Minibinder substitutions against a putative inner membrane protein

A phenylalanine on a loop between helices marked this site on the target, a putative inner membrane protein from Gammaproteobacteria. Around it lay isoleucines, serines and several positively charged side chains. The sequence used may be a single domain of the protein.

Target sequence: MNVKEYIGDIIGGSLFVAESRTIAELLLEKPSEAEFKRVVEDDNVMQKNSAKTAIRYARTIRLRIEPMGESFLEFLVRANETCAKQLLMAAFLRQSPIAIDFMRHKLSDARRMFDERLSDYAWSDFVDERIRSIPELAKFSESSIKKMGNNMIKALSDAGYLNSARQKRLQAVYLEPDVHAWLVQNGFDKIAQVMEI

Starting binder, 91 residues: MSENDTPVTFEEFVEVLRKFFSEETVNEIVEKIEENPPELVFYRDDEDDVVIAKQTPGGIHRIPVDAGKDEDGEIGYNLMELYEELLELLS

Structure prediction before any mutation:
């Protein structure tokens, strides 16, 4: 797996729950590229401060959620907030395999050791270890690596694995039955297993 | 470049690249810029982005690099797309 595939777009942001539901509604209308751009920029459906910002959010979110398929988008739009967060965590993990590895190695270890919180160094230690097997990670600046980590921690907090991004207290997450069933039915059973760590 | 754009130096553009990429990667990009110097301009646009631009037969190809003032970084750059665009511009 090359570094592009491994990091996916973890630097692009965390889950963007409200924005992702808005973009899912738009995508279900099957717009042309020009219509998509107009709705995002001119109509400003996500209510961002500029057209430039709006299109960056929309493209980041689309890259994450559109490949999950039409039934994912339909589920995401109608789901309650807990289910929506879990669906978006699944899409986040599928897009960025580095995030799967972080959960398997750092979050899982912290739970097995009965740690109260995730270490402030968990991300940096993880990346230092990963550089040995994927040296191309050294292509990025320290600030870019930190941004990726902040997005990972924020995603974990939004999905309920941490009480907050600041405190990082570990919490148990139980997949909602409808989310679990959808993931298994659609070939995401390995992602569902990671999310049940 | 528009009337509201202000020139930046090559060194200022390089400092922006250091926000995103390691010294080795920045040096690779710098070497490619130095191999293709005649048609490149560097400026800050009216959205406070630092831009590298090149005239091509199809028009001006521009890549804004500095995303402005969201320093808490809710939305980020897709760094692999940025890197690939820079290499393509410089090829």
């Amino acid at each position: 797996m090359n570094v592009k595939e491994y990091i996916g777009d973890i630097i692009g942001g965390s889950l963007f729950v409200a924005e992702s539901r808005t973009i899912a509604e738009l995508l279900l209308e099957k717009p042309s590229e020009a219509e998509f751009k107009r709705v995002v920029e001119d109509d400003n459906v996500m209510q961002k401060n500029s057209a430039k910002t709006a299109i960056r959010y929309a493209r980041t979110i689309r890259l994450r959620i559109e490949p999950m398929g039409e039934s994912f988008l339909e589920f995401l739009v109608r789901a309650n907030e807990t289910c929506a967060k879990q669906l978006l965590m699944a899409a986040f993990l599928r897009q960025s395999p580095i995030a799967i590895d972080f959960m398997r190695h750092k979050l899982s270890d912290a739970r097995r050791m009965f740690d109260e919180r995730l270490s402030d160094y968990a991300w940096s230690d993880f990346v230092d270890e990963r550089i040995r097997s994927i040296p191309e990670l050294a292509k990025f600046s320290e600030s870019s690596i930190k941004k990726m980590g902040n997005n990972m921690i924020k995603a974990l907090s939004d999905a309920g694995y941490l009480n907050s991004a600041r405190q990082k207290r570990l919490q148990a997450v139980y997949l909602e039955p409808d989310v679990h069933a959808w993931l298994v039915q659609n070939g995401f059973d390995k992602i569902a297993q990671v999310m049940e760590i | 470049m528009s009337e509201n754009d202000t020139p930046v130096t090559f060194e200022e553009f390089v400092e922006v690249l250091r926000k995103f990429f390691s010294e080795e990667t920045v040096n690779e990009i710098v070497e490619k810029i130095e191999e293709n110097p005649p048609e490149l301009v560097f400026y800050r646009d009216d959205e406070d982005d630092v831009v590298i631009a090149k005239q091509t037969p199809g028009g001006i190809h521009r890549i804004p690099v500095d995303a402005g003032k969201d320093e808490d970084g809710e939305i980020g750059y897709n760094l692999m797309e940025l890197y690939e665009e820079l290499l393509e511009l410089l090829s």

All structures and effects described here were computed from models of the binding interface, and none was measured. A script chose the substitutions, and each candidate was compared with the template, meaning the best design up to that point.

In the starting model, the binder's Phe21, Leu79 and Met80 rested against the target's Phe140. Binder residues 19 to 22 hydrogen-bonded, largely through backbone atoms, to the target stretch from Ala138 to Ser144. The binder's Asp49 and Glu84 formed salt bridges with the target's Lys52 and Lys4, respectively.

Candidate 1. Leu79 to Pro on the binder raised predicted binding over the starting design. Leucine, at the beginning of the third helix, had leaned on the target's Ile11 and Phe140, and proline kept both partners. Nearby, the binder's Asn78 gained a hydrogen bond to the backbone of target Lys4, while binder Phe21 and Ile75 drew away from target Phe140 and Arg56, respectively. Proline is compact, nonpolar and well suited to the first turn of a helix, so it may have steadied this segment. This candidate became the template.

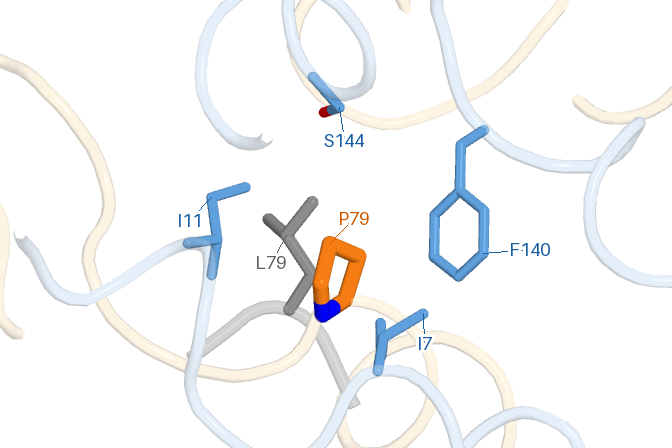
Leu79 to Pro beside the target's Ile7, Ile11, Phe140 and Ser144, with the old side chain in gray, the new one in orange and target residues in blue. Each close-up shows one of several predicted models, with close polar atoms joined by dashes; a bond that most other predictions lack is treated as absent in the text.

Candidate 2. Once Phe21 to Gln was introduced, the predicted interaction weakened sharply. The phenylalanine, in the loop after the binder's first helix, had only grazed the target's Lys139, Phe140 and Ser141. With glutamine, the binder could not be placed reliably. So little direct contact was at stake that the nonpolar side chain may have mattered mainly for supporting the loop. The template was kept.

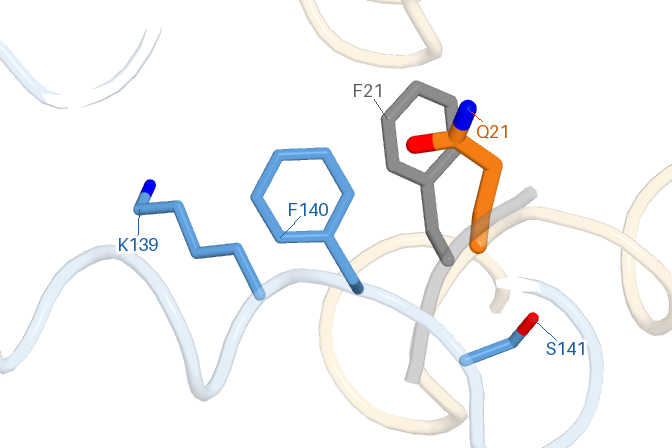
Phe21 to Gln near the target's Lys139, Phe140 and Ser141.

Candidate 3. With His61 to Asp, the binder's modelled hold on the target loosened greatly. Neither residue, on the binder's third strand, made lasting contact with the target, so the contacts did not explain the result. Aspartate is generally a poor strand former and might have disturbed the fold. His61 stayed.

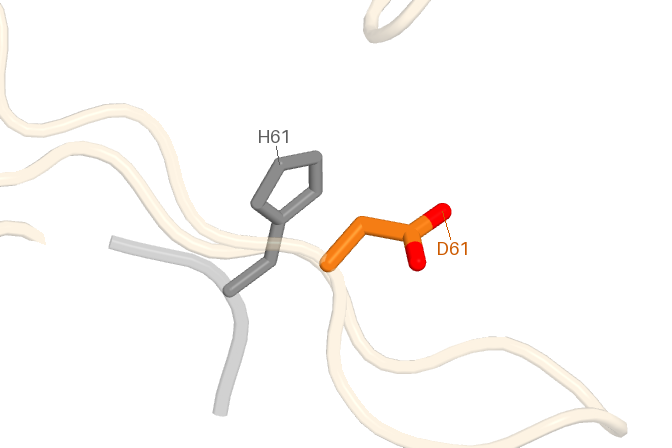
His61 to Asp, with no target residue close enough to be drawn.

Candidate 4. Applied together to the template, Pro79 to Trp and Tyr83 to Glu strongly disfavored predicted binding. In the binder's third helix, proline had sat against the target's Ile11 and Phe140, and tyrosine had lain along target Lys139 and hydrogen-bonded to it. The candidate had no dependable docked arrangement. Tryptophan may have been too bulky, and glutamate lacked the aromatic surface of tyrosine, but their effects could not be separated. Neither was retained.

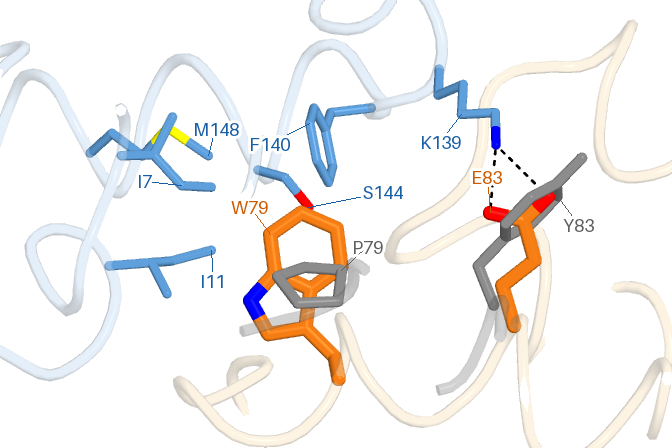
Pro79 to Trp and Tyr83 to Glu among the target's Ile7, Ile11, Lys139, Phe140, Ser144 and Met148.

Candidate 5. Predicted affinity after Glu84 to Thr was reduced. From the binder's third helix, glutamate had formed a salt bridge with the target's Lys4, whereas the short, neutral threonine made no consistent contact. A like-charge approach between binder Lys69 and target Lys52 also disappeared, but this apparently did not make up for the lost ion pair. Glu84 was kept.

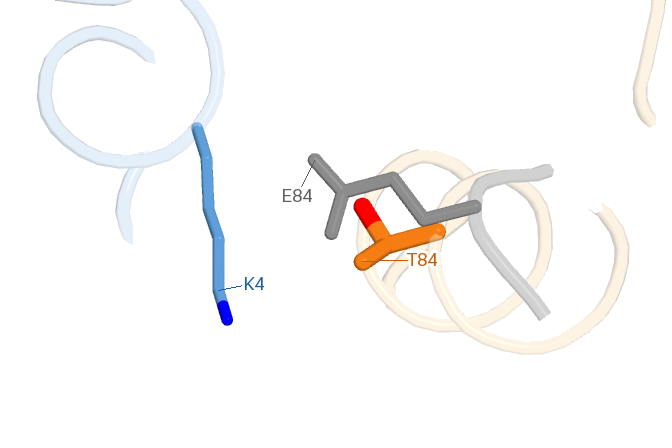
Glu84 to Thr beside the target's Lys4.

Candidate 6. When Pro79 to Phe was made, expected binding was much poorer. Proline's fit against the target's Ile11 and Phe140 gave way to a complex that could not be modelled with confidence. Phenylalanine is hydrophobic, like the leucine and proline that both fitted here, so its large, rigid ring was the likelier problem. The same reasoning would cover tryptophan. The template did not change.

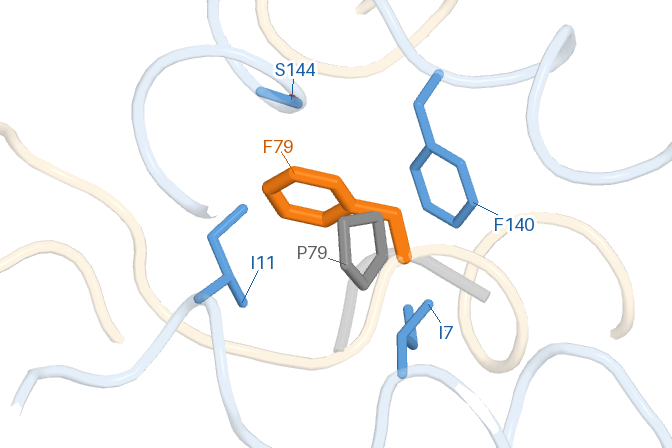
Pro79 to Phe near the target's Ile7, Ile11, Phe140 and Ser144.

Candidate 7. Phe20 to Gln and Glu74 to Ser on the binder brought predicted binding up. At the end of the first helix, glutamine preserved the backbone hydrogen bonds to the target's Ser141 and Ser144, which needed no aromatic ring. At loop position 74, a salt bridge and close contact with target Lys147 were exchanged for a hydrogen bond from serine. The binder's Glu81 also settled against target Lys4. Neither substitution was tested alone, so the gain belonged to the pair, and both entered the template.

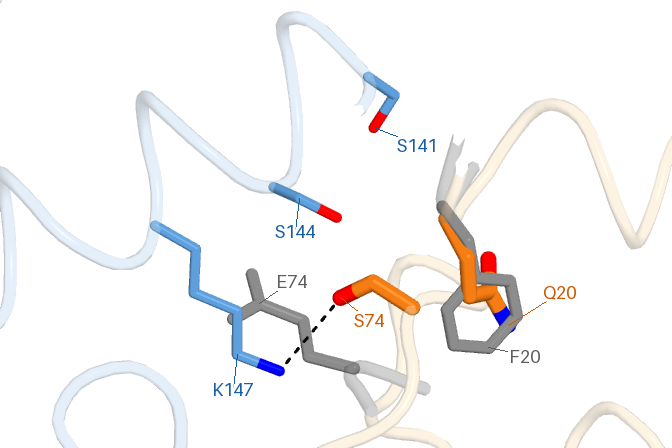
Phe20 to Gln and Glu74 to Ser with the target's Ser141, Ser144 and Lys147.

Candidate 8. Once Lys19 to Arg and Glu84 to Gln were introduced, the modelled interaction weakened greatly. Arginine, in the binder's first helix, kept the backbone hydrogen bonds to the target's Ser141 and Ser143 but lost the one to Ser144. Glutamine only brushed target Lys4, where glutamate had formed a salt bridge, and binder Met80 came away from target Lys139. The loss of charge at position 84 echoed candidate 5, although arginine could also have contributed. Both were discarded.

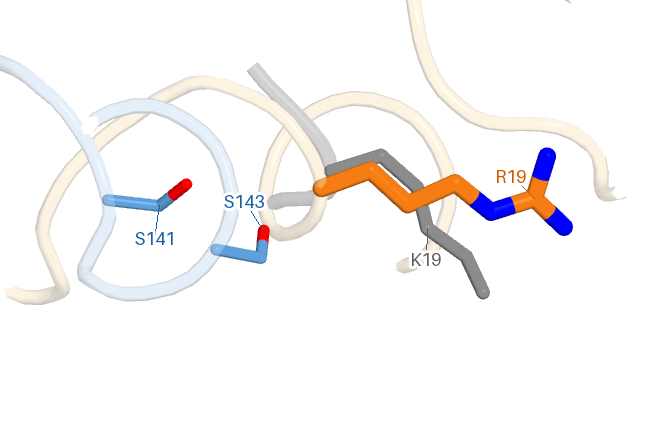
Lys19 to Arg beside the target's Ser141 and Ser143.

Candidate 9. With Gln20 to His and Ser22 to Pro, the predicted hold loosened severely. The binder's Gln20 had bonded through its backbone to the target's Ser141 and Ser144. Its loop residue Ser22 had hydrogen-bonded to the backbone of target Ala138 and paired backbone to backbone with Lys139. No trustworthy placement emerged afterward. Proline has neither a hydroxyl nor a backbone NH, which made it a plausible cause, but histidine was not ruled out. The template stood.

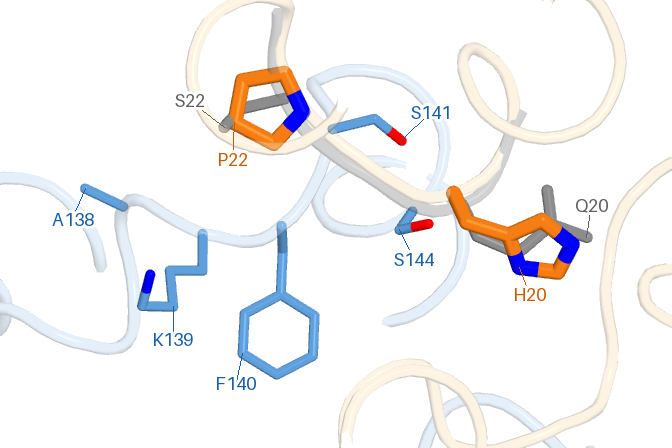
Ser22 to Pro and Gln20 to His along the target's Ala138, Lys139, Phe140, Ser141 and Ser144.

Candidate 10. Applied to the template, Phe21 to Leu favored predicted binding. Like phenylalanine, leucine only skimmed the target's Lys139, Phe140 and Ser141, and the differences appeared elsewhere. The binder's Glu71 gained a hydrogen bond to target Asn49, and its Ser74 and Tyr77 came to rest on target Lys147 and Arg56, respectively. Hydrogen bonds from binder Ile75 to target Lys147 and from binder Tyr83 to target Lys139 were lost. Together with the glutamine result, this suggested that position 21 suited a nonpolar residue, with a smaller one perhaps seating the binder better. Leu21 was carried forward.

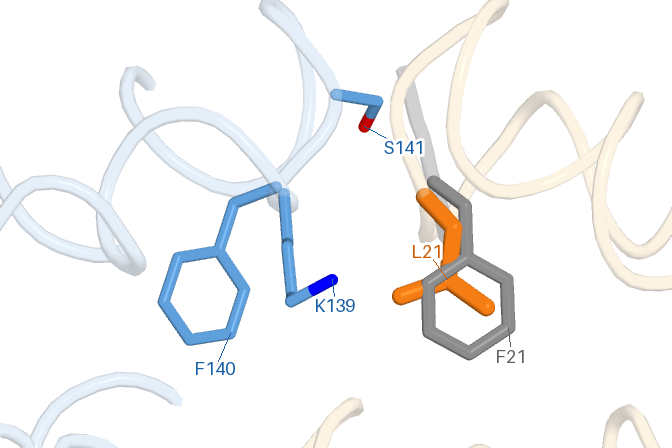
Phe21 to Leu near the target's Lys139, Phe140 and Ser141.

Candidate 11. Predicted affinity after Asn78 to Leu was greatly reduced. From the loop just before the binder's third helix, asparagine had hydrogen-bonded to the backbone of the target's Lys4 and Gly8 while lying against Ile7. Leucine, similar in size but lacking the amide, made only glancing contact with target Ile7 and Ile11. The salt bridge from binder Glu84 to target Lys4 also went. The amide probably anchored this part of the interface, and Asn78 was retained.

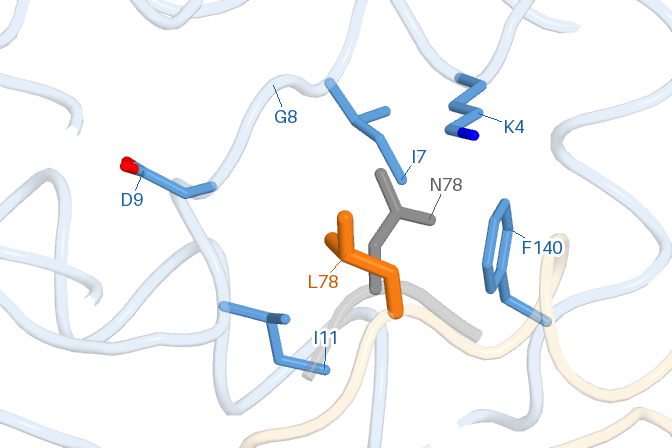
Asn78 to Leu among the target's Lys4, Ile7, Gly8, Asp9, Ile11 and Phe140.

Candidate 12. When Tyr77 to Asp was made, expected binding was comparable to that of the template. The tyrosine, in a binder loop, had rested on the target's Arg56, while aspartate only just reached Ile11 and Arg56 and formed no salt bridge. The ring contact was apparently dispensable, or a negative charge near the arginine offset its loss. Tyr77 stayed.

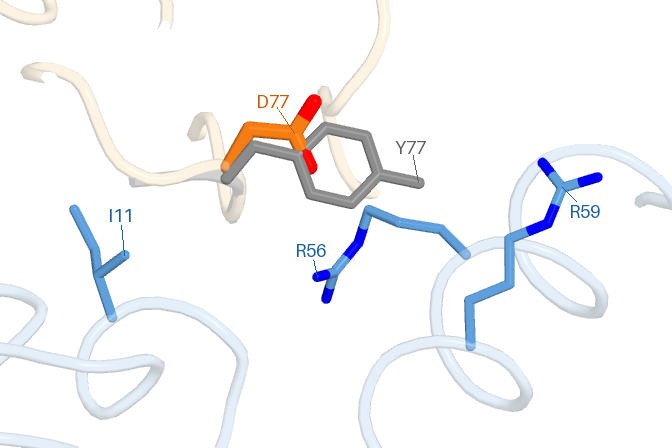
Tyr77 to Asp near the target's Ile11, Arg56 and Arg59.

Candidate 13. Ala67 to Glu on the binder left predicted binding essentially flat. Alanine at this loop position had no persistent contact in the template, and glutamate came only fleetingly close to the target's Arg59. Opposite charges that do not settle into a pair may add little at the rim of an interface. The substitution was not adopted.

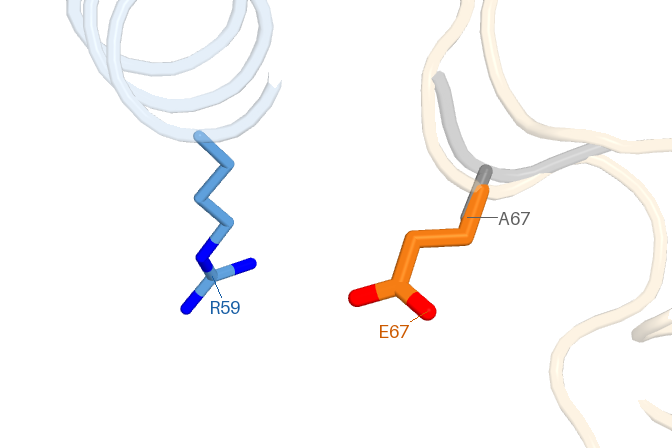
Ala67 to Glu near the target's Arg59.

Candidate 14. Once Asp70 to Glu and Tyr77 to Gln were introduced, the predicted interaction weakened markedly. In the binder's loop, Asp70 had formed a salt bridge with the target's Lys147, which the longer glutamate did not maintain. Gln77 only brushed target Ile11 and Arg56. Binder Ser74 and Glu71 lost their hold on target Lys147 and Asn49, respectively, though binder Asp66 gained a salt bridge to target Arg56. Since aspartate had been tolerated at position 77, suspicion fell more on position 70, without being confirmed. Neither substitution was kept.

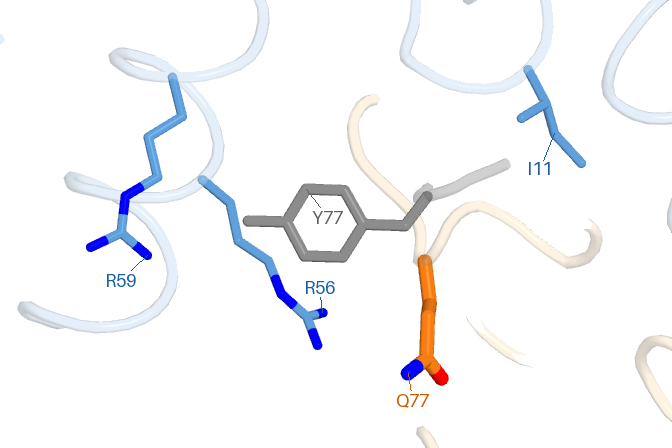
Tyr77 to Gln near the target's Ile11, Arg56 and Arg59.

Candidate 15. With Ser22 to Glu and Tyr77 to Trp, the binder's computed hold loosened greatly. Glutamate kept the backbone pairing and close contact with the target's Lys139, but lost the hydrogen bonds that serine's side chain had made to the backbone of Ala138 and Lys139. Tryptophan left target Arg56 and only grazed Ile11, and binder Glu81 lost its salt bridge to target Lys4. The missing hydroxyl fitted with candidate 9, though the bulk of tryptophan may also have counted. The template was unchanged.

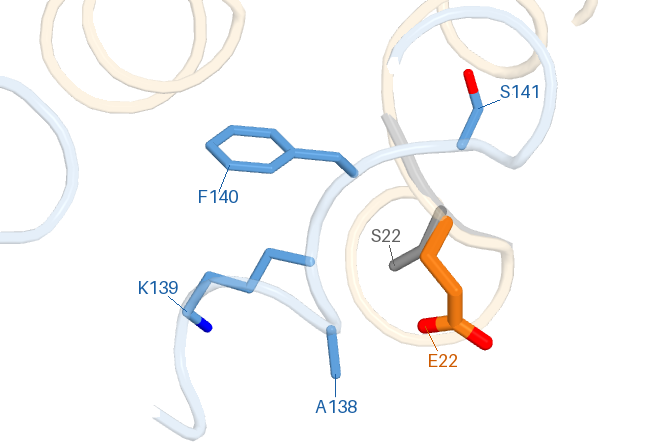
Ser22 to Glu beside the target's Ala138, Lys139, Phe140 and Ser141.

Candidate 16. Applied to the current template, Pro79 to Phe strongly disfavored predicted binding, as it had in candidate 6. The ring lost proline's contact with the target's Ile11 and scarcely met Phe140. The binder's Glu81 lost its salt bridge to target Lys4, and its Tyr77 left target Arg56. This pattern suggested that an oversized side chain had displaced the start of the helix. Pro79 remained.

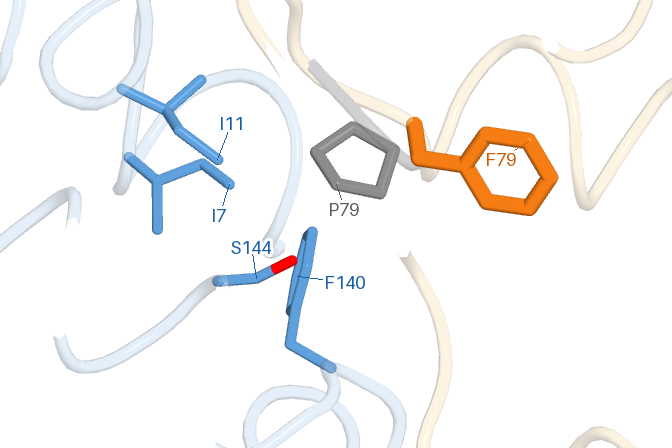
Pro79 to Phe with the target's Ile7, Ile11, Phe140 and Ser144.

Candidate 17. Predicted affinity after Gln20 to Ile and Glu71 to Leu was much reduced. Isoleucine preserved the backbone hydrogen bonds to the target's Ser141 and Ser144, but leucine could not replace the hydrogen bond from the binder's loop to target Asn49. Binder Lys19 also lost its bond to target Ser143, and binder Glu81 its salt bridge to target Lys4. The direct loss was at position 71, although an indirect effect of isoleucine remained possible. Both were set aside.

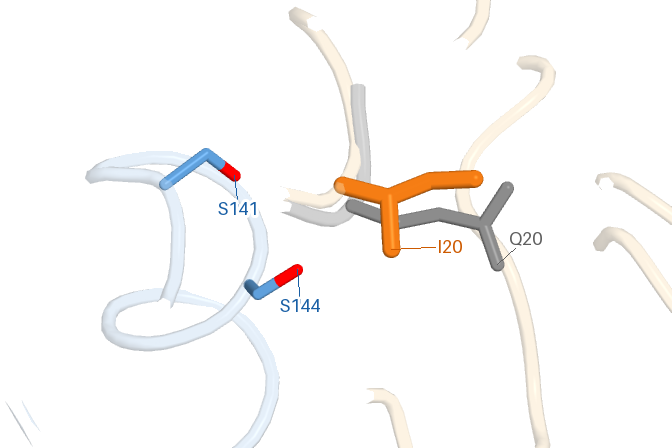
Gln20 to Ile beside the target's Ser141 and Ser144.

The best design overall was candidate 10, which carried Phe20 to Gln, Phe21 to Leu, Glu74 to Ser and Leu79 to Pro. Its interface was modelled with confidence, and its predicted binding was far better than that of the starting design.

Final binder: MSENDTPVTFEEFVEVLRKQLSEETVNEIVEKIEENPPELVFYRDDEDDVVIAKQTPGGIHRIPVDAGKDEDGSIGYNPMELYEELLELLS

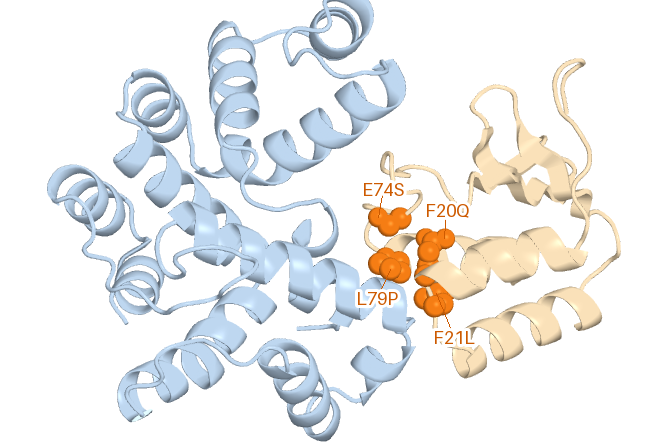
The whole final complex, with the target in pale blue, the binder in pale orange and the side chains that differ from the start as orange spheres.

For this target, the predictions favored a compact nonpolar residue at binder position 79, against the target's Ile11 and Phe140. Proline did best, with Met80 covering the neighboring surface. They also favored asparagine at position 78 to bond with the backbone of target Lys4 and Gly8, and a negative charge at position 84, which paired with Lys4 alongside binder Glu81.

Along the target stretch from Ala138 to Ser144, the favored arrangement was backbone hydrogen bonding from binder positions 19, 20 and 22, with leucine at 21 and serine's hydroxyl at 22. Binder Asp70 and Ser74 met target Lys147, and binder Glu71 met target Asn49. Evidence for these side chains, and for Ser22, came from paired substitutions and was less certain. The salt bridge from binder Asp49 to target Lys52 was present in the starting and final models but was never tested.

The predictions argued against aromatic rings at position 79, glutamine at 21, leucine at 78, loss of the charge at 84, and aspartate at 61, even though that position lay away from the interface. Acidic residues at 67 or 77, near the target's arginines, brought no predicted gain.